User: This 67-residue minibinder is modelled against a bacterial four-helix bundle protein. How does it sit?

Starting design: SLFEKLLAPKTFLGALKYVIRSDEEEIKKLSDEEVEEILSFYAKRGAKPMHMALFKLYVETIKESSN

Target: MKHQKQTGYRNLKVYQQAHRLALEIHEISLSLPRFELYEEGSQIRGSSKSVSSNIVEGFSLRHYKNEYLRYLSLAYASSQETIEHLDYLFETGSLENKESYRRLSKDYNDLCGMLFNLIQSVREKHETEIFDRLDNG

This is the structural model for those sequences.
Amino acid sequence: MKHQKQTGYRNLKVYQQAHRLALEIHEISLSLPRFELYEEGSQIRGSSKSVSSNIVEGFSLRHYKNEYLRYLSLAYASSQETIEHLDYLFETGSLENKESYRRLSKDYNDLCGMLFNLIQSVREKHETEIFDRLDNG
Amino acid sequence: SLFEKLLAPKTFLGALKYVIRSDEEEIKKLSDEEVEEILSFYAKRGAKPMHMALFKLYVETIKESSN
Repeated sequence: MKHQKQTGYRNLKVYQQAHRLALEIHEISLSLPRFELYEEGSQIRGSSKSVSSNIVEGFSLRHYKNEYLRYLSLAYASSQETIEHLDYLFETGSLENKESYRRLSKDYNDLCGMLFNLIQSVREKHETEIFDRLDNG
Repeated sequence: SLFEKLLAPKTFLGALKYVIRSDEEEIKKLSDEEVEEILSFYAKRGAKPMHMALFKLYVETIKESSN
């Protein structure tokens, strides 16, 4: 049993998936043809890691509804950018493994759905709780 | 205007990122008709329904916000 205190964002399923996928993207990007290392491979490493970093930033600001929604929406956008990079890498032949391409694209699409659901939940829950607190002064 | 700037990106993902980074007061100036026009413009260009749903949800939330 771990005795370490785990930070709250590490308990989020969207973070756990974003983090795992970013590590997989990082590893795959290093196996691309050499010219891609500083081209599309560099961009996909950036976009994939931005997903998790935006989730973390949003979580730290979660008390402010619009800021939380802003960063979760940026995480959504970064997930879609990562899918676009995967499409380019596969369609140009730099990412040859069709199974890897299909699985990663599916996993990022699932993450987008999870992010959308979380965004919807935050909007609905925050709106109710915020108004109740503001009314009580 | 933010309306004109949101039609400039070549992809809806570009427009989505732009609106998320825009000042809330500028977002509040978008009319419902302008929002629908932006959505229609990108729908014709193949924007994914989930992307458009997020754009609409975000913009509506900001326009309705008192924060």

Advisor: Two binder helices lie against a helical face of the target. On helix 2, L13, L16, K17, I20 and R21 cover the target's surface from R70 to E81. On helix 5, M50, H51, A53 and L54 gather around target Y76 and F116, while L57, T61 and E64 reach target R123. All structures and effects here are computed, not measured, and rest on how a structure prediction rates the interface.

User: Taking that as the template, what do the binder substitutions E24→Y and K48→N do?

Advisor: E24 grazes target N66, and K48 grazes target Q80. The variant is predicted to strengthen binding and becomes the template. Y24 rests against target N66 and hydrogen-bonds to E67, while N48 has no stable contact. The ring's reach probably explains the gain, though neither substitution is isolated.

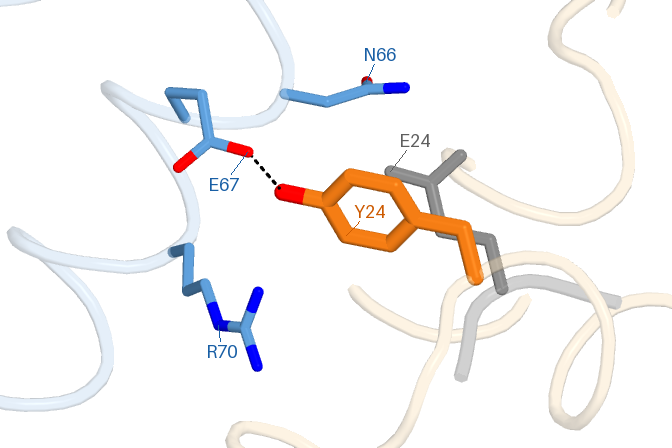
E24→Y, with the old side chain gray, the new one orange, and target N66, E67 and R70 blue. Throughout, dashed lines are the polar contacts of just the one model drawn; the text follows the consensus of the predictions, so the two can differ.

User: What about L54→Y with L57→P?

Advisor: L54 sits among target S73, Y76, F116 and I119, and L57 against target Q120 and R123. The pair ranks worse. Y54 hydrogen-bonds to target S73 but leaves F116, and P57 hardly reaches target R123. Proline may also disturb the helix.

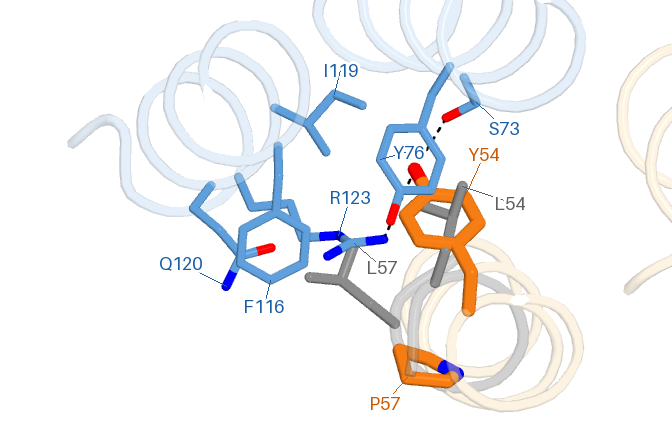
L54→Y and L57→P near target Y76, F116 and R123.

User: And N48→K, Y58→R, I62→V and E64→F?

Advisor: N48 is free, Y58 touches target R70, I62 touches target N66, and E64 forms a salt bridge with target R123. This is a large predicted loss. K48 hydrogen-bonds to target Q80 as H51 loses that bond, and V62 and F64 disengage. R58 brings positive charge beside target R70, so repulsion may contribute.

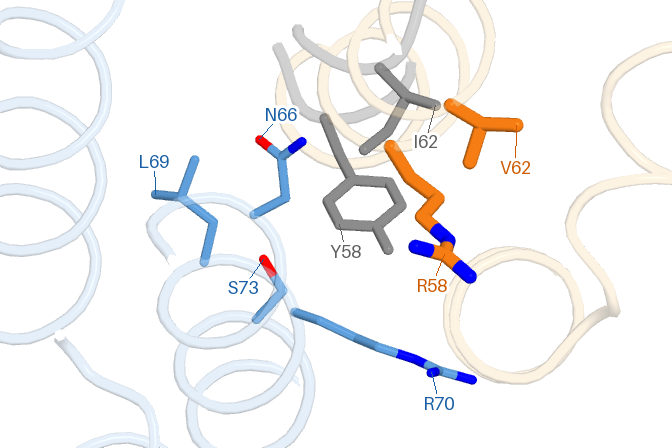
Y58→R and I62→V near target N66 and R70.

User: How about I62→T with E64→Y?

Advisor: These replace the same partners of target N66 and R123. Together they are expected to hurt. Neither new side chain holds a contact, and losing the salt bridge plausibly outweighs any relief of repulsion between E64 and target E127.

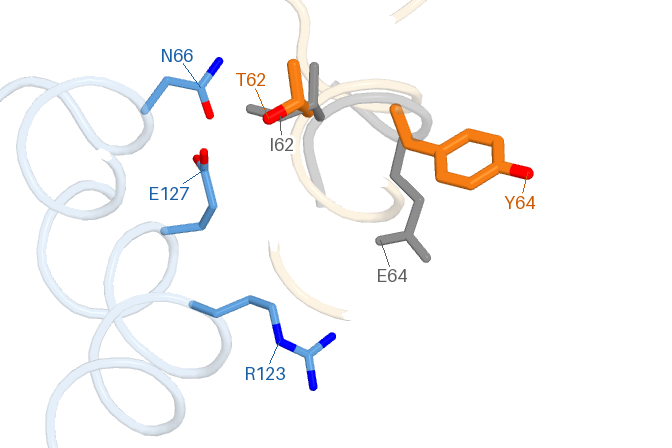
I62→T and E64→Y near target N66, R123 and E127.

User: What happens with K10→P, I20→L, R21→Q and E33→K?

Advisor: K10 and E33 lack lasting contacts. I20 lies against target R70, S73 and L74, and R21 against L74, each with a backbone hydrogen bond to R70. The variant ranks better, and all four substitutions enter the template. L20 keeps that bond and its contacts with target S73 and L74, while Q21 only brushes R70. The contacts do not explain the gain.

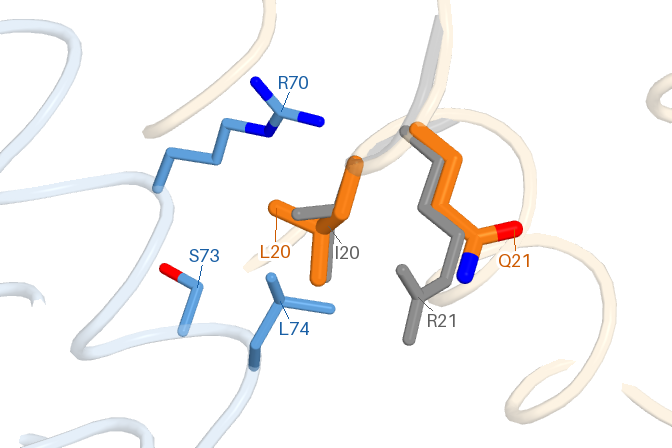
I20→L and R21→Q near target R70, S73 and L74.

User: And Q21→L, L54→I, Y58→Q and E64→K?

Advisor: Q21 and Y58 border target R70, L54 meets target S73, Y76 and I119, and E64 pairs with target R123. Binding is predicted to weaken sharply. L21 gains target L74, but I54 trades target S73 and I119 for F116, Q58 scarcely reaches R70, and K64 cannot form the salt bridge. Several losses probably add up.

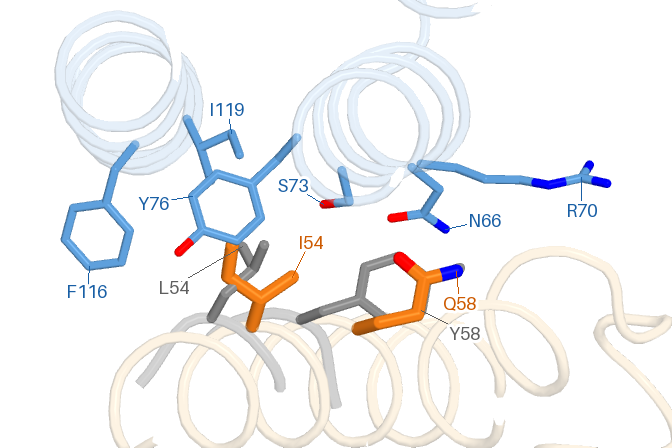
L54→I and Y58→Q near target R70, Y76 and F116.

User: What does Y24→N do alone?

Advisor: Y24 contacts target N66 and hydrogen-bonds to E67. Replacing it is predicted to impair binding greatly. N24 bonds to target R70 instead, while A53 and L57 lose target F116 and I119, respectively. A small amide apparently cannot brace the interface as the ring does.

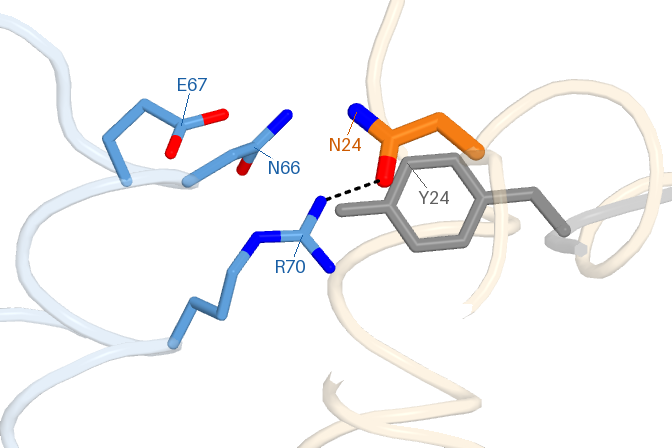
Y24→N near target N66, E67 and R70.

User: How do L57→I and I62→L fare?

Advisor: L57 touches target I119, Q120 and R123, and I62 touches target N66. The result is a predicted loss. L62 retains its partner, but I57 swaps target I119 and Q120 for F116. Since both substitutions preserve size and hydrophobicity, branching likely matters.

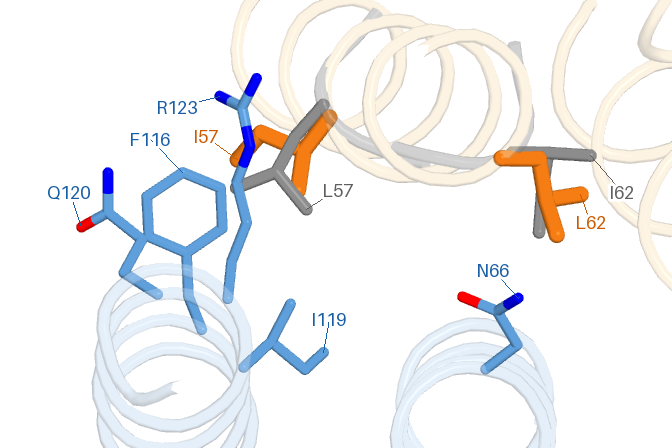
L57→I and I62→L near target N66, F116 and R123.

User: What about L13→K?

Advisor: L13 lies over target A77, Q80 and E81. The variant ranks far worse. K13 leaves that patch for a salt bridge with target E84, suggesting that an exposed charge pair cannot replace leucine's close fit.

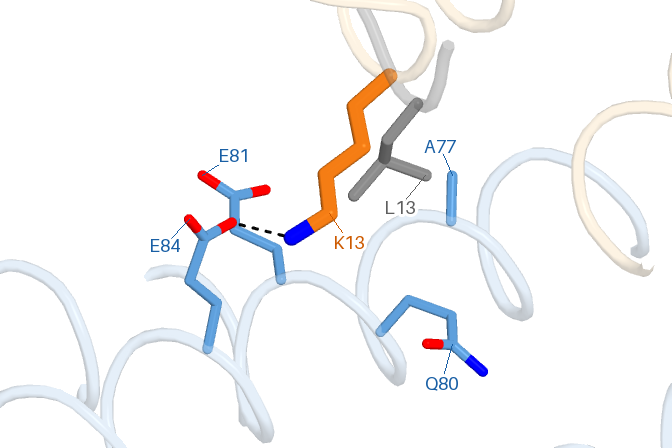
L13→K near target A77, Q80, E81 and E84.

User: And P10→K, K33→E, I38→V and E60→T?

Advisor: Only E60 reaches the target, skimming R123. Predicted binding is essentially unchanged, so the template stays. T60 makes the same light contact. Reverting positions 10 and 33 without evident cost hints that the earlier gain comes from position 20 or 21.

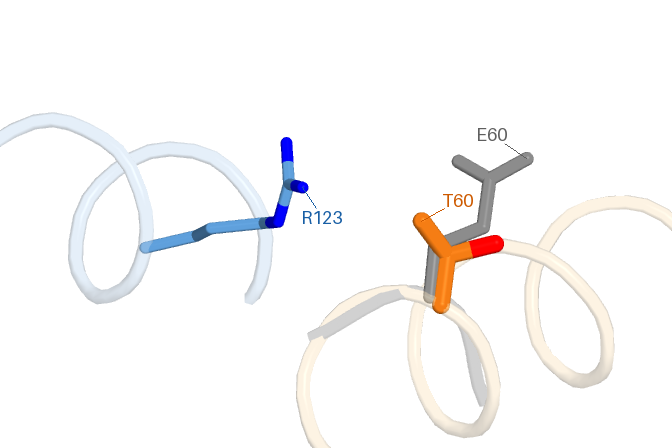
E60→T near target R123.

User: What if L13→K comes with I62→H?

Advisor: L13 covers the patch around target A77, and I62 meets target N66. This pair is expected to hurt badly. The binder cannot be placed reliably, so its new contacts are unknown, though the result agrees with L13→K alone.

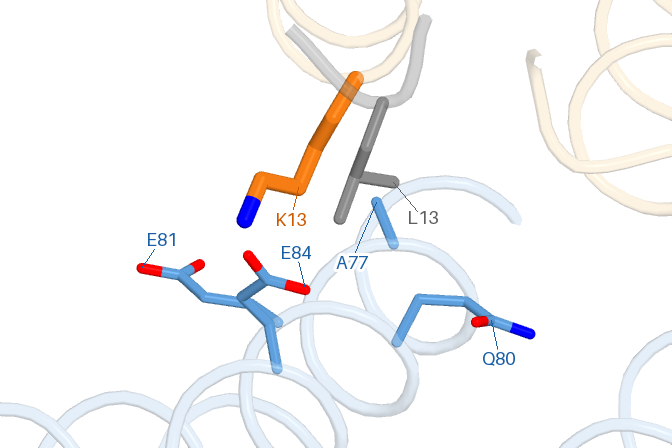
L13→K with target A77, Q80, E81 and E84.

User: How about Y24→N, M50→I, A53→L and L57→K?

Advisor: Y24 engages target N66 and E67, M50 and A53 touch target F116, and L57 spans target I119, Q120 and R123. The predicted loss is large. I50 and L53 still meet F116, but N24 disengages, and K57 puts like charge by target R123, whose salt bridge to E64 disappears. Losing the tyrosine could account for much of this.

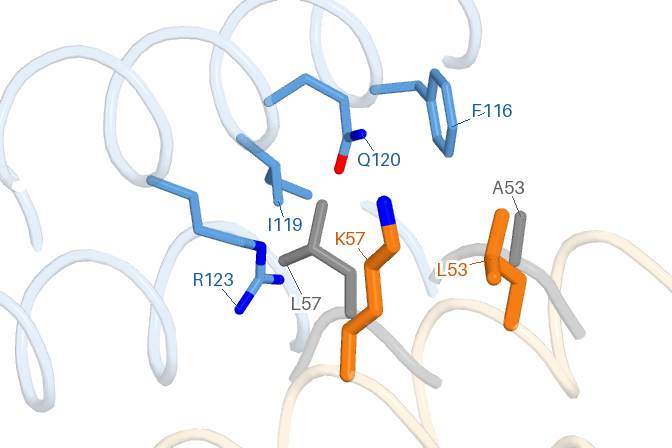
A53→L and L57→K near target F116 and R123.

User: What do L20→F and E64→I do?

Advisor: L20 lies on target S73 and L74, and E64 pairs with target R123. They are predicted to weaken binding when replaced this way. F20 adds target A77, but L54 loses target S73 and I64 has no partner. Crowding by the ring or the missing salt bridge could be responsible.

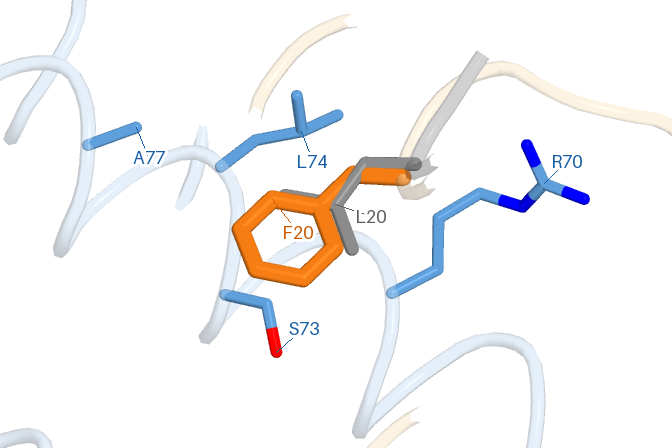
L20→F near target S73, L74 and A77.

User: And L20→T with Y58→Q?

Advisor: Both original residues engage target R70, and L20 also covers target S73 and L74. This ranks far worse. No dependable binding arrangement emerges, so the loss of nonpolar surface is only a possible cause.

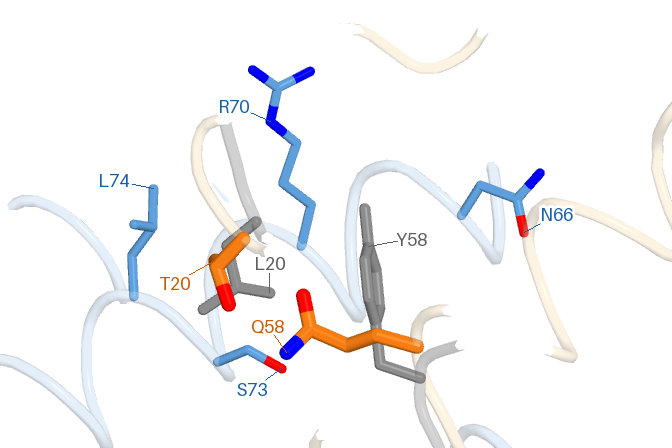
L20→T and Y58→Q near target R70, S73 and L74.

User: What does H51→D do?

Advisor: H51 leans on target Y76 and Q80 and hydrogen-bonds to Q80. The substitution is predicted to improve binding greatly and joins the template. D51 hydrogen-bonds to both and adds a backbone bond with target Y76. L16 and M50 also gain contact with that tyrosine, and M50 with target G113. The compact carboxylate likely accepts hydrogen bonds while letting its neighbors settle closer.

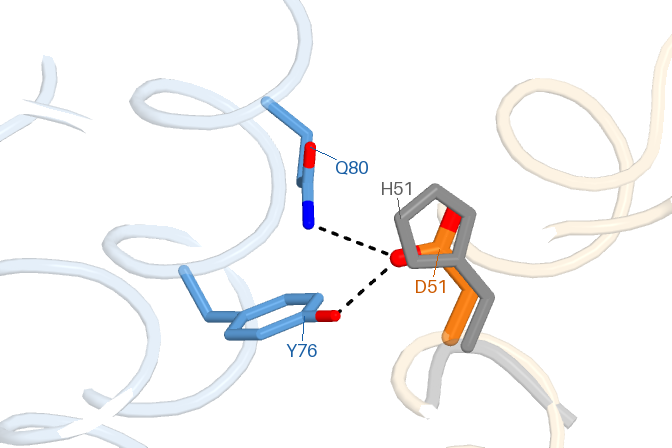
H51→D near target Y76 and Q80.

User: How does L54→Y fare by itself?

Advisor: L54 nestles among target S73, Y76, F116 and I119. The change is expected to hurt considerably. Y54 hydrogen-bonds to the target backbone at C112 and F116 but leaves S73, and D51 loses its bond to target Q80. The larger ring probably disrupts the surrounding fit.

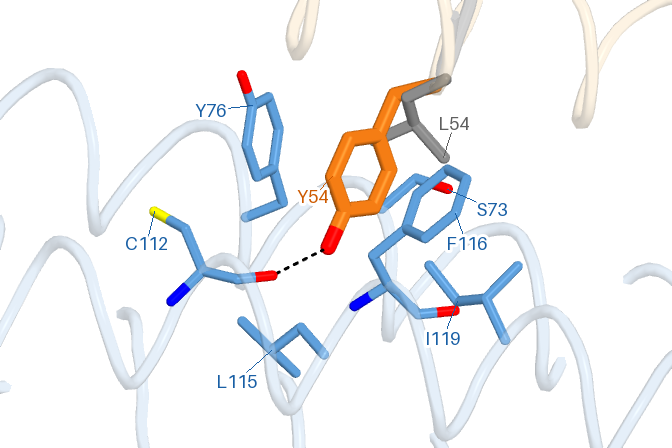
L54→Y near target S73, Y76, C112 and F116.

User: What about K17→M?

Advisor: K17 forms a salt bridge with target E81. The variant ranks about level, and the template keeps lysine. M17 touches target L74 and A77 instead, so nonpolar contact may offset the lost charge pair.

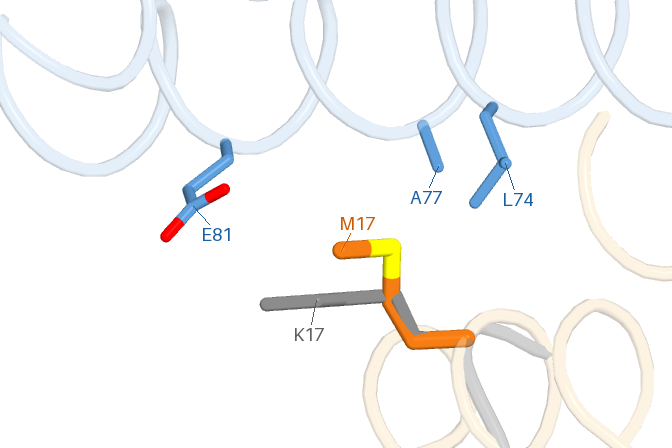
K17→M near target L74, A77 and E81.

User: And L13→R with L16→F?

Advisor: L13 covers target A77, Q80 and E81, and L16 touches target Y76. The pair is predicted to impair binding. R13 keeps only Q80 of that patch and pairs with target E84. F16 adds target S73, which L54 loses, and D51 drops its bond to target Q80. Either larger residue might unsettle the center of the interface.

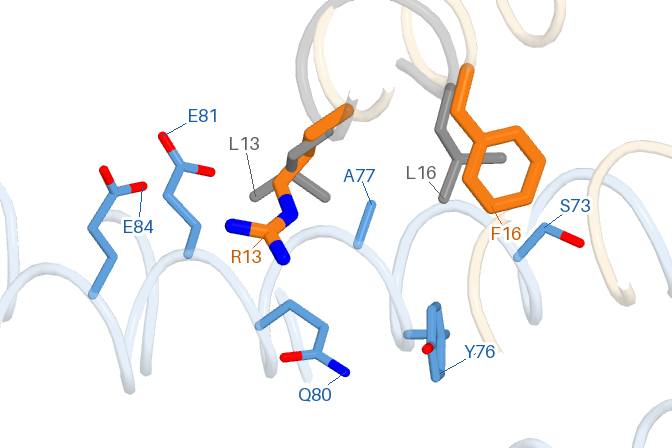
L13→R and L16→F near target S73, Y76, Q80 and E84.

User: What does S65→E do?

Advisor: Binder S65, in a loop, just brushes target N66. No real change in binding is predicted, so the template stays. E65 hydrogen-bonds to target N66, but a bond from a flexible loop, competing with water, may be worth little.

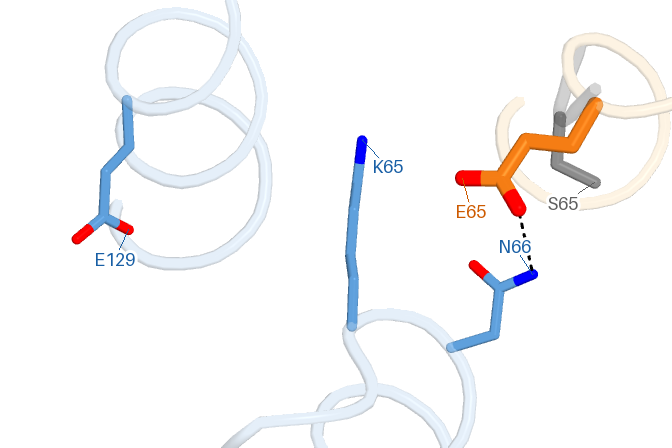
S65→E near target K65, N66 and E129.

User: Which design ranks best overall, and what does this target want?

Advisor: The best carries K10→P, I20→L, R21→Q, E24→Y, E33→K, K48→N and H51→D. It ranks far better than the start, with a confidently predicted interface.

Final design: SLFEKLLAPPTFLGALKYVLQSDYEEIKKLSDKEVEEILSFYAKRGANPMDMALFKLYVETIKESSN

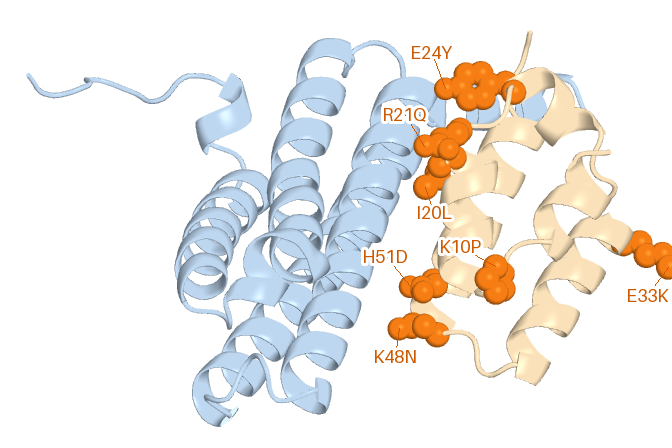
The final complex, with the target pale blue, the binder pale orange, and side chains that differ from the start as orange spheres.

The predictions favor a close nonpolar fit with well-placed hydrogen bonds. Single substitutions give the clearest support to aspartate at binder position 51 for target Y76 and Q80, tyrosine at 24 for target N66 and E67, leucine at 13 over target A77, and leucine at 54 among target S73, Y76, F116 and I119.

Combined substitutions suggest, less firmly, keeping binder L20, L57, Y58 and I62, along with E64 opposite target R123. Binder M50 and A53 cover target F116, while position 17 tolerates methionine and 65 tolerates glutamate.

The predictions disfavor positive charge at binder position 13, tyrosine at 54 and asparagine at 24, and probably positive residues facing target R70 or R123. A new hydrogen bond or salt bridge is not expected to help when it costs the close fit around it.